The target is cingulin from Lactococcus chungangensis.

Target sequence: MVNRDKSADERFQYNVKIQHHEQQMDEFSHDFCRYLEQLSRTRDTLRRNFESEMSLREESRDRNAKYDSALEETQYHFRQRLRLFDEQLETGEHLRHKAMHQLDDEREQLLKERNSLPWE

Starting binder sequence: MSEDLIEEFEEKLKTSAEILKDAVDEGNDIDEILELLEAFLDLVKAITKLEEDEEERRRRRRRRR

Here is the predicted structure of the unmutated complex.
């Protein structure tokens, strides 16, 4: 190995850090996207199940007027659950974007530090 | 990642645990709950690795003084 570079060992260590950081960014992004996708699927299943339940209750409705008040309570609770999913998805996407931006800034800082090392 | 951003993630994880608990309590499909739980746990592992790497970087910077 011809060593013309005064900072060869430090430059190598930065390259190791950068590669590790990039691997962590990829893993984080993949797992976060997968989580948000699964959360979205669970919300969609919740919605479909609720719509099916409402359809079945509509078919039974003419038997008892008291059924309407219980239905309103159920619809209210369903809407509150759905809002929790929607809020988690929306703020989660925003948080993922912020996190990836910050992780990329950290990667760029490592690159700048490596590139600032003196040559001969 | 900044400490503030890590705290935002921790708050999201708490909300995710509440969502999972509600899904179990409401009798949601068990296969769907297990898939969501698996994805949640993988995300927790990824965040934990990032926290450990950040903590290690801080320790190395302090030692170089």

All structures and binding changes described here are computed predictions, not measurements.

## Mutant 1: A39P

A39, in the binder's second helix, rests against target R34 and Y35. With A39P, the binder is predicted to bind the target less tightly. No reliable pose emerges, so contacts cannot explain the loss, but proline lacks the backbone NH that a helix needs and probably distorts this stretch. The starting design remains the running best.

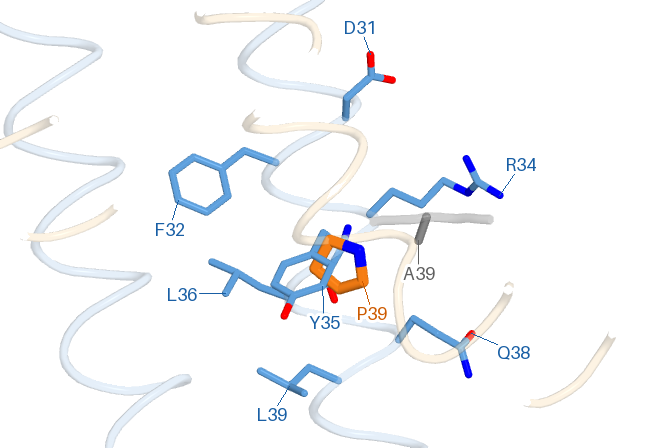
A39P overlaid on the earlier pose near target R34 and Y35, with the old side chain in gray, the new one in orange and target residues in blue. In every panel, a dashed line is a polar contact in that particular model; the discussion ignores those that don't recur across predictions.

## Mutant 2: M1L/D42R

The binder's N-terminal M1 touches target L103 and makes a backbone hydrogen bond to E106, while D42 in helix 2 forms a salt bridge with target R34. If M1L/D42R is introduced, the predicted verdict for binding is no change. L1 keeps the methionine's contacts and adds target A99, while R42 puts a positive charge beside target R34. Either the salt bridge matters little or the two effects cancel. Neither mutation is kept.

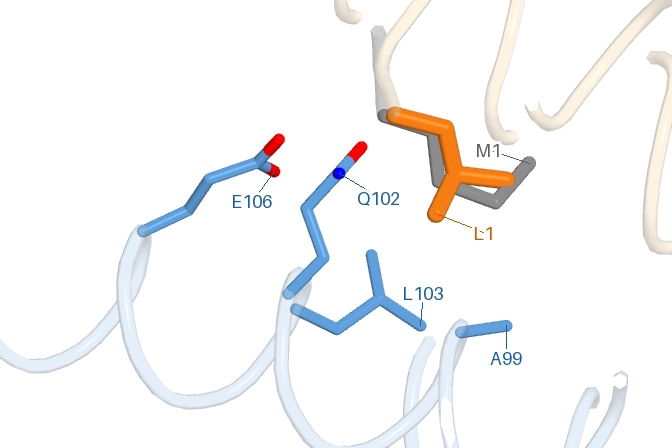
M1L beside target A99, Q102, L103 and E106.

## Mutant 3: L43R/E54Y

In binder helix 2, L43 lies against target F32 and Y35, and E54 sits near the like-charged target E106. L43R/E54Y leaves the modelled hold on the target much looser than that of the running best, and is discarded. The binder cannot be placed with confidence. Forcing a charge into an aromatic patch is the likelier cause, though E54Y may contribute.

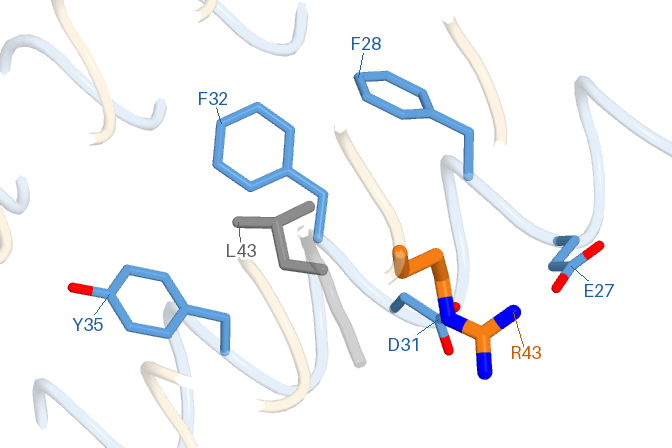
L43R overlaid on the earlier pose, near target F28, D31, F32 and Y35.

## Mutant 4: F9W/E32F

F9 in binder helix 1 nestles among target F28, F32, L95 and A99, and E32 in helix 2 hydrogen-bonds to target T45 and the backbone of T42. Predicted binding under F9W/E32F is preserved. W9 keeps the same neighbors and reaches target R96, while the new phenylalanine lies on target T42, T45 and L46. Nonpolar contact may make up for the lost hydrogen bonds, and contacts elsewhere are both gained and lost. The pair is not carried forward.

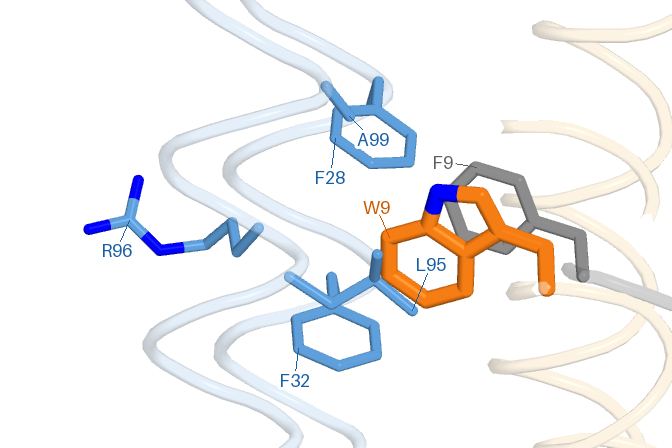
F9W among target F28, F32, L95, R96 and A99.

## Mutant 5: E32P/A39R

Both positions lie in binder helix 2, where E32 bonds to target T42 and T45 and A39 meets target R34 and Y35. Relative to the running best, E32P/A39R is predicted to strongly disfavor complex formation, and is dropped. There is no dependable structure to inspect. Proline may disturb the helix, and arginine may crowd target Y35 while repelling R34, but the effects cannot be separated.

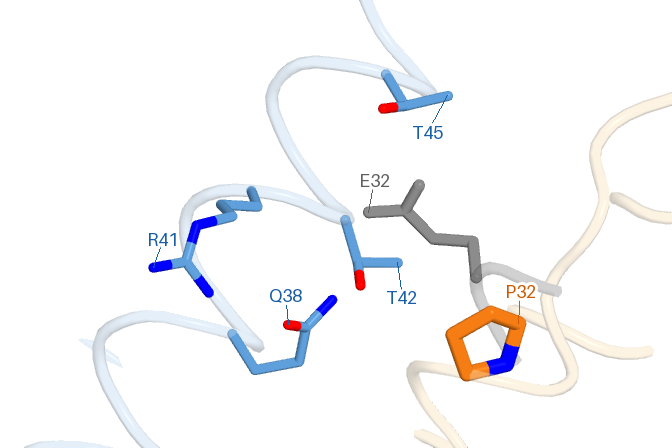
E32P overlaid on the earlier pose, near target Q38, R41, T42 and T45.

## Mutant 6: E32Q

This mutation removes the charge from binder E32, the partner of target T42 and T45, while keeping its shape. With E32Q, the computed affinity stays where it was. Q32 still touches both threonines and bonds to T45, and its bond to the target backbone moves from T42 to R41. The negative charge therefore seems dispensable. The running best keeps E32.

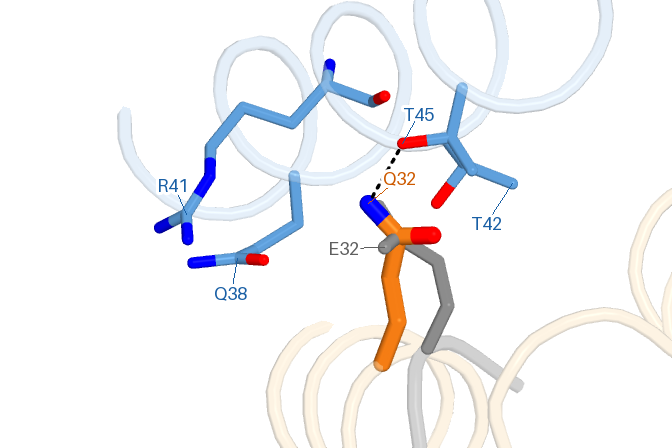
E32Q beside target Q38, R41, T42 and T45.

## Mutant 7: T15V

T15 in binder helix 1 leans on target Q88. With T15V, the binder is expected to bind just as tightly. Valine has nearly the same branched shape and makes the same contact, which suggests that the threonine hydroxyl adds little. The mutation is not adopted.

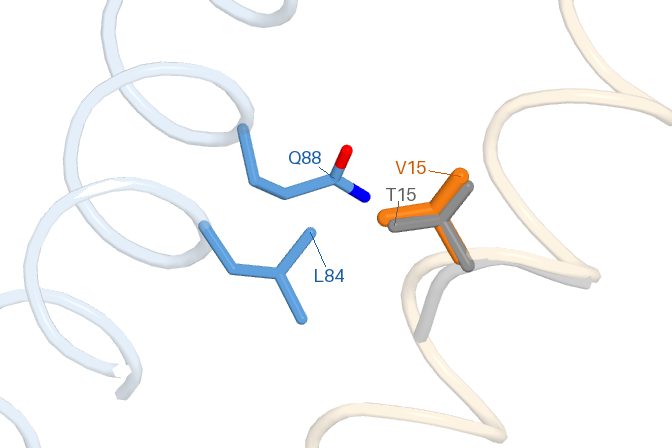
T15V next to target L84 and Q88.

## Mutant 8: N28D/F40Y

N28, in the loop between the binder's helices, only grazes target L46 and R81, while F40 in helix 2 contacts target Y35. If N28D/F40Y is introduced, the prediction is impaired binding, so the running best stands. The pose is too uncertain to show why. The added hydroxyl may be hard to bury, or the new charge may unsettle an already acidic part of the binder.

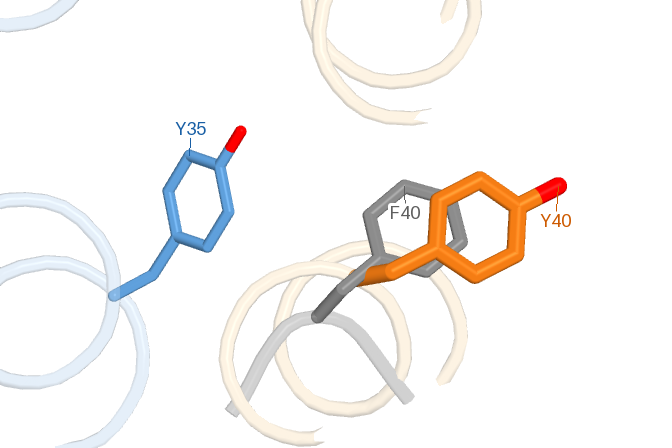
F40Y overlaid on the earlier pose, beside target Y35.

## Mutant 9: L50N

L50 in binder helix 2 touches target Q24, F28 and L103. L50N leaves the predicted hold on the target far looser, and is rejected. No trustworthy pose results. Asparagine is shorter and polar, so it probably cannot replace leucine on the hydrophobic surface of target F28 and L103.

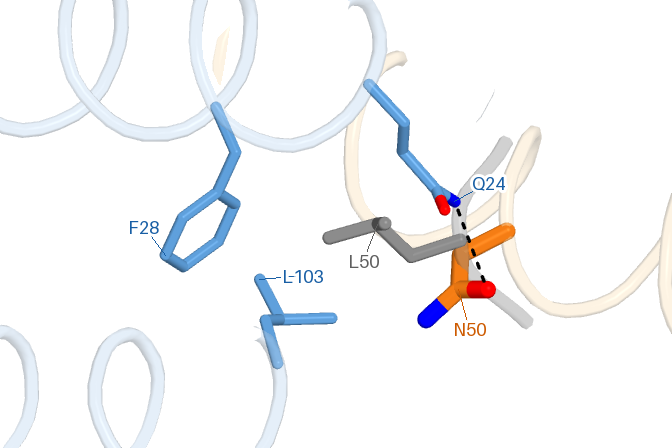
L50N with target Q24, F28 and L103.

## Mutant 10: S16V

S16 in binder helix 1 hydrogen-bonds to target Y35 and Q88. Modelled binding under S16V is preserved. V16 gives up those bonds and simply rests on Q88, and the backbone bond between binder K12 and target Q88 is among the other contacts lost. These polar links seem to add little overall, or valine's packing compensates for them. S16 stays in the running best.

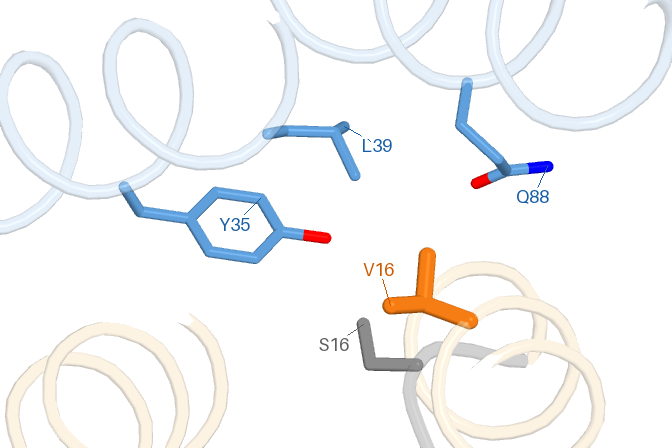
S16V near target Y35, L39 and Q88.

## Mutant 11: S2H/E32D

Binder S2, just ahead of helix 1, hydrogen-bonds to target Q102, and binder E32 to target T42 and T45. Relative to the running best, S2H/E32D is predicted to leave complex formation unaffected. H2 lies against Q102 without bonding, and the shorter D32 hardly reaches the target. The hydrogen bonds at both sites thus appear optional. Neither mutation is retained.

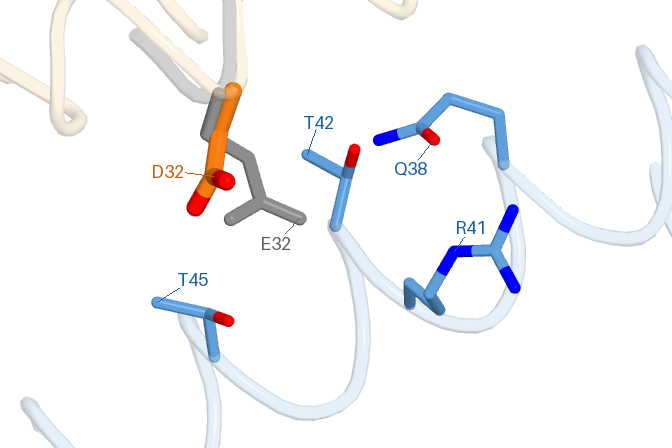
E32D with target Q38, R41, T42 and T45.

## Mutant 12: M1T

Binder M1 lays its side chain on target L103 and bonds through its backbone to target E106. With M1T, the predicted affinity falls, and M1 stays. The mutant has no well-defined placement. Since leucine is tolerated here in mutant 2, the position may need a nonpolar side chain with more reach than threonine offers.

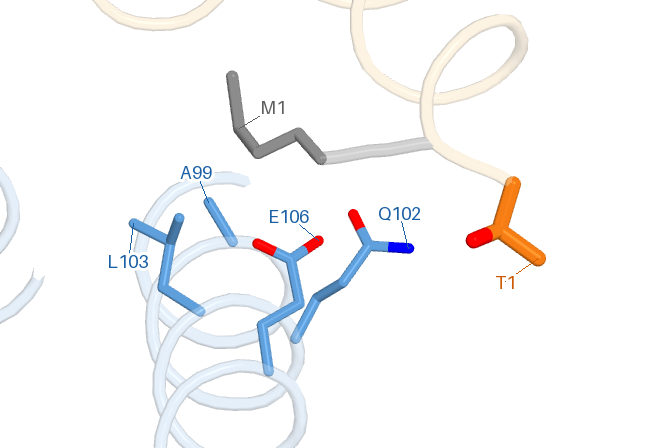
M1T overlaid on the earlier pose, near target A99, Q102, L103 and E106.

## Mutant 13: I47Q

I47 in binder helix 2 sits against target F28. With I47Q, the binder is predicted to bind less tightly, and the mutation is set aside. The new contacts cannot be read reliably. A polar amide is probably a poorer partner for the aromatic ring, much as with L50N one helical turn away.

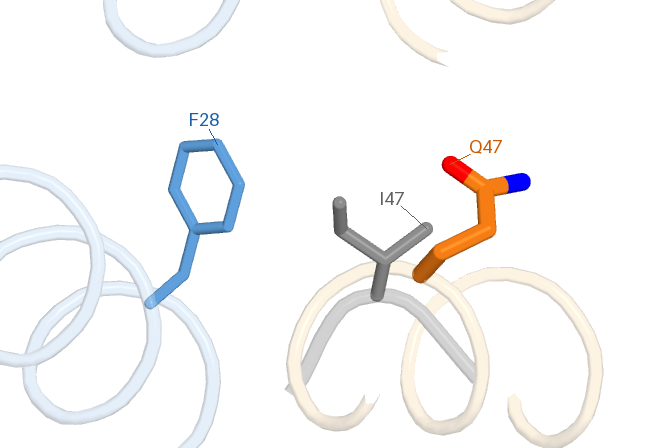
I47Q overlaid on the earlier pose, beside target F28.

## Mutant 14: M1L/A39E

Binder M1 contacts target L103 and E106, and binder A39 fits against target R34 and Y35. If M1L/A39E is introduced, the computed verdict is severe impairment, and the pair is dropped. No credible pose is available, but M1L is tolerated in mutant 2, so suspicion falls on A39E. Glutamate could in principle pair with R34, yet mutants with either charge at position 39 fare very poorly, suggesting a lack of room for long, charged side chains.

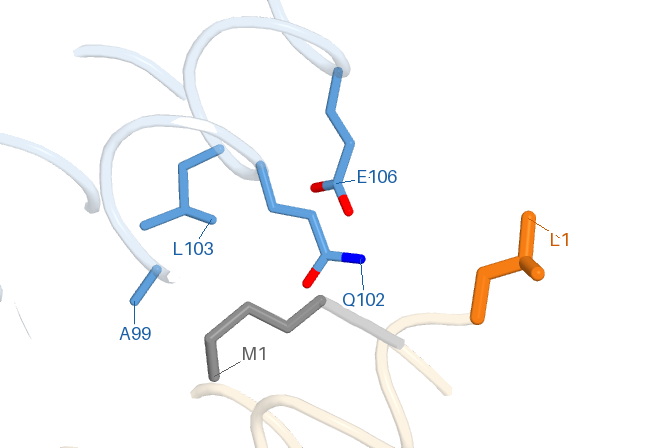
M1L overlaid on the earlier pose, near target A99, Q102, L103 and E106.

## Mutant 15: F9Q/E32K

Binder F9 fills the space among target F28, F32, L95 and A99, while binder E32 meets target T42 and T45. F9Q/E32K loosens the predicted hold on the target versus the running best, and is not kept. The resulting geometry is uncertain. Position 32 accepts phenylalanine, glutamine and aspartate, so loss of the ring at position 9 is the more plausible cause, although lysine near target R41 could also hurt.

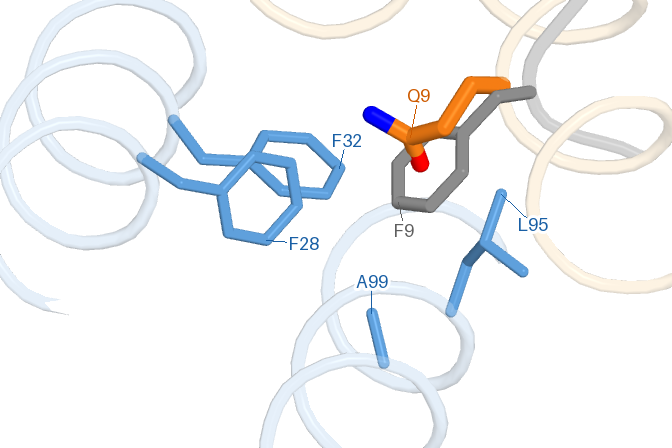
F9Q overlaid on the earlier pose, among target F28, F32, L95 and A99.

## Mutant 16: L5E/L36Q

L5 in binder helix 1 touches target K98, A99 and Q102, and L36 in helix 2 touches target Y35, Q38, L39 and T42. Predicted binding under L5E/L36Q is greatly impaired, so the running best is unchanged. No clear binding mode emerges. Both mutations swap nonpolar packing for groups that are costly to remove from water, and either or both could be responsible.

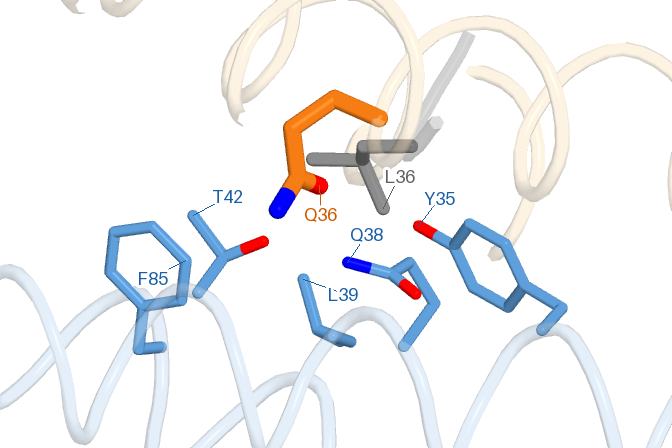
L36Q overlaid on the earlier pose, among target Y35, Q38, L39, T42 and F85.

## Mutant 17: L43F

L43 in binder helix 2 faces the rings of target F32 and Y35. Relative to the running best, L43F is predicted to strongly favor complex formation. F43 has the same partners, so the gain likely comes from a larger, flat side chain fitting the aromatic patch more fully. Elsewhere, binder M1, E18 and E32 pick up target A99, L84 and L46 respectively, while binder S16 and E32 lose hydrogen bonds and binder L36 leaves target Y35. This mutant becomes the running best.

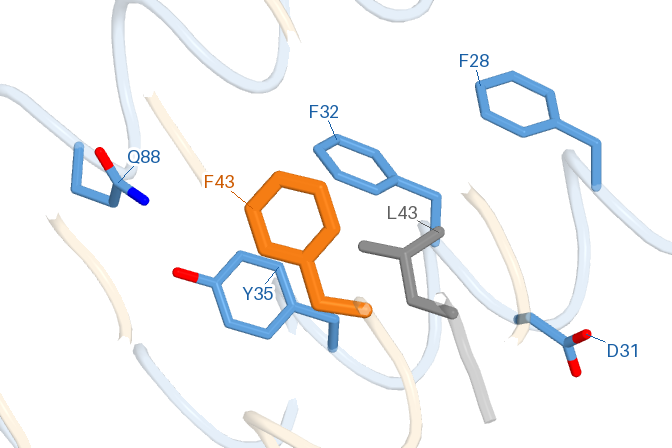
L43F among target F28, D31, F32, Y35 and Q88.

## Mutant 18: R60E/R64L

Binder R60, late in helix 2, and R64, in the tail beyond it, both lie near the positive charge of target K17. With R60E/R64L added to L43F, the modelled affinity holds steady. E60 touches K17, and L64 makes no lasting contact with the target. Removing the repulsion seems to matter little, perhaps because water screens charges at this edge of the interface. Only L43F is carried forward.

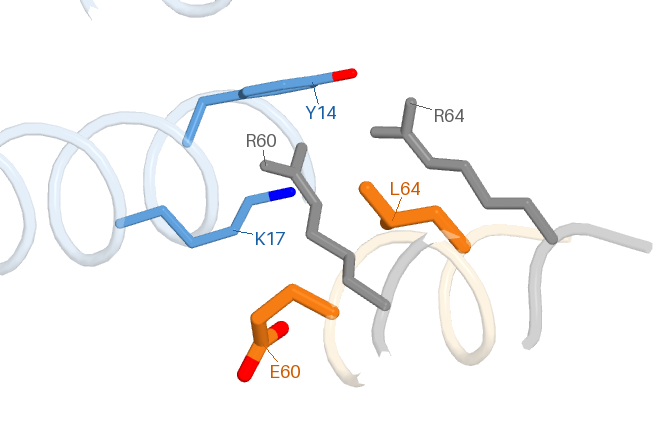
R60E/R64L near target Y14 and K17, with the previous binder overlaid on the new pose.

## Mutant 19: L5T/A46I

In the running best, L5 in helix 1 contacts target L95, K98, A99 and Q102, and A46 in helix 2 contacts target F28, D31 and F32. With L5T/A46I, the binder is predicted to bind more tightly. T5 lets go of L95 and K98 but gains a hydrogen bond to Q102, as binder S2 loses one to that residue. I46 presents more nonpolar surface to the alanine's former neighbors. Fuller packing beside binder F43 is a plausible reason, but neither mutation is tested alone. Both are kept.

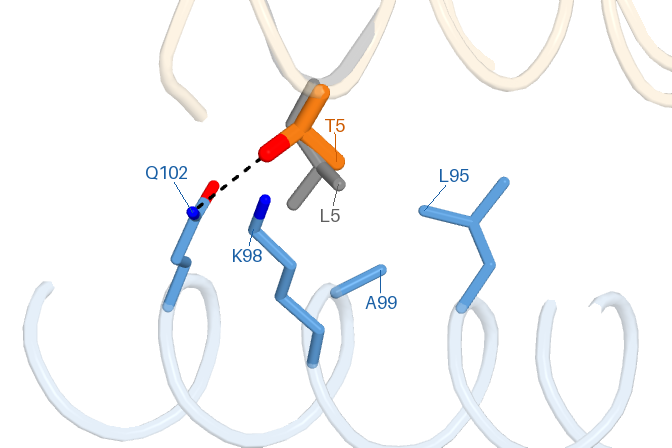
L5T beside target L95, K98, A99 and Q102.

## The final design

The best design overall is L5T/L43F/A46I. Its modelled interface is confident, and it is predicted to bind far better than the starting design.

Final binder sequence: MSEDTIEEFEEKLKTSAEILKDAVDEGNDIDEILELLEAFLDFVKIITKLEEDEEERRRRRRRRR

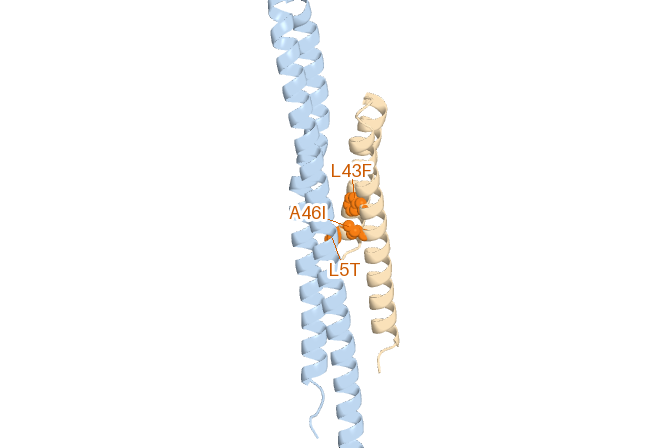
The whole final complex, with the target in pale blue, the binder in pale orange and the side chains of L5T/L43F/A46I as orange spheres.

## What this target wants from a binder

The predictions favor a helical binder that covers target F28, F32 and Y35, along with nearby L95, A99 and L103, with well-fitting hydrophobic side chains. Phenylalanine at binder position 43 is the clearest gain. Leucine at 50 and isoleucine at 47 are favored over the polar replacements tried, as is a long nonpolar residue at 1. Paired mutations suggest, less firmly, an aromatic ring at 9, leucine at 36 and phenylalanine at 40, and they favor isoleucine at 46 together with threonine at 5. Position 39 does best as alanine.

The polar contacts tested are more forgiving. Binder positions 2, 15, 16, 32, 42, 60 and 64 each accept a substitution with no clear change in predicted binding, even when a hydrogen bond, salt bridge or charge repulsion disappears. The predictions argue against proline in helix 2, long charged residues at 39, and polar or charged side chains facing the target's aromatic patch.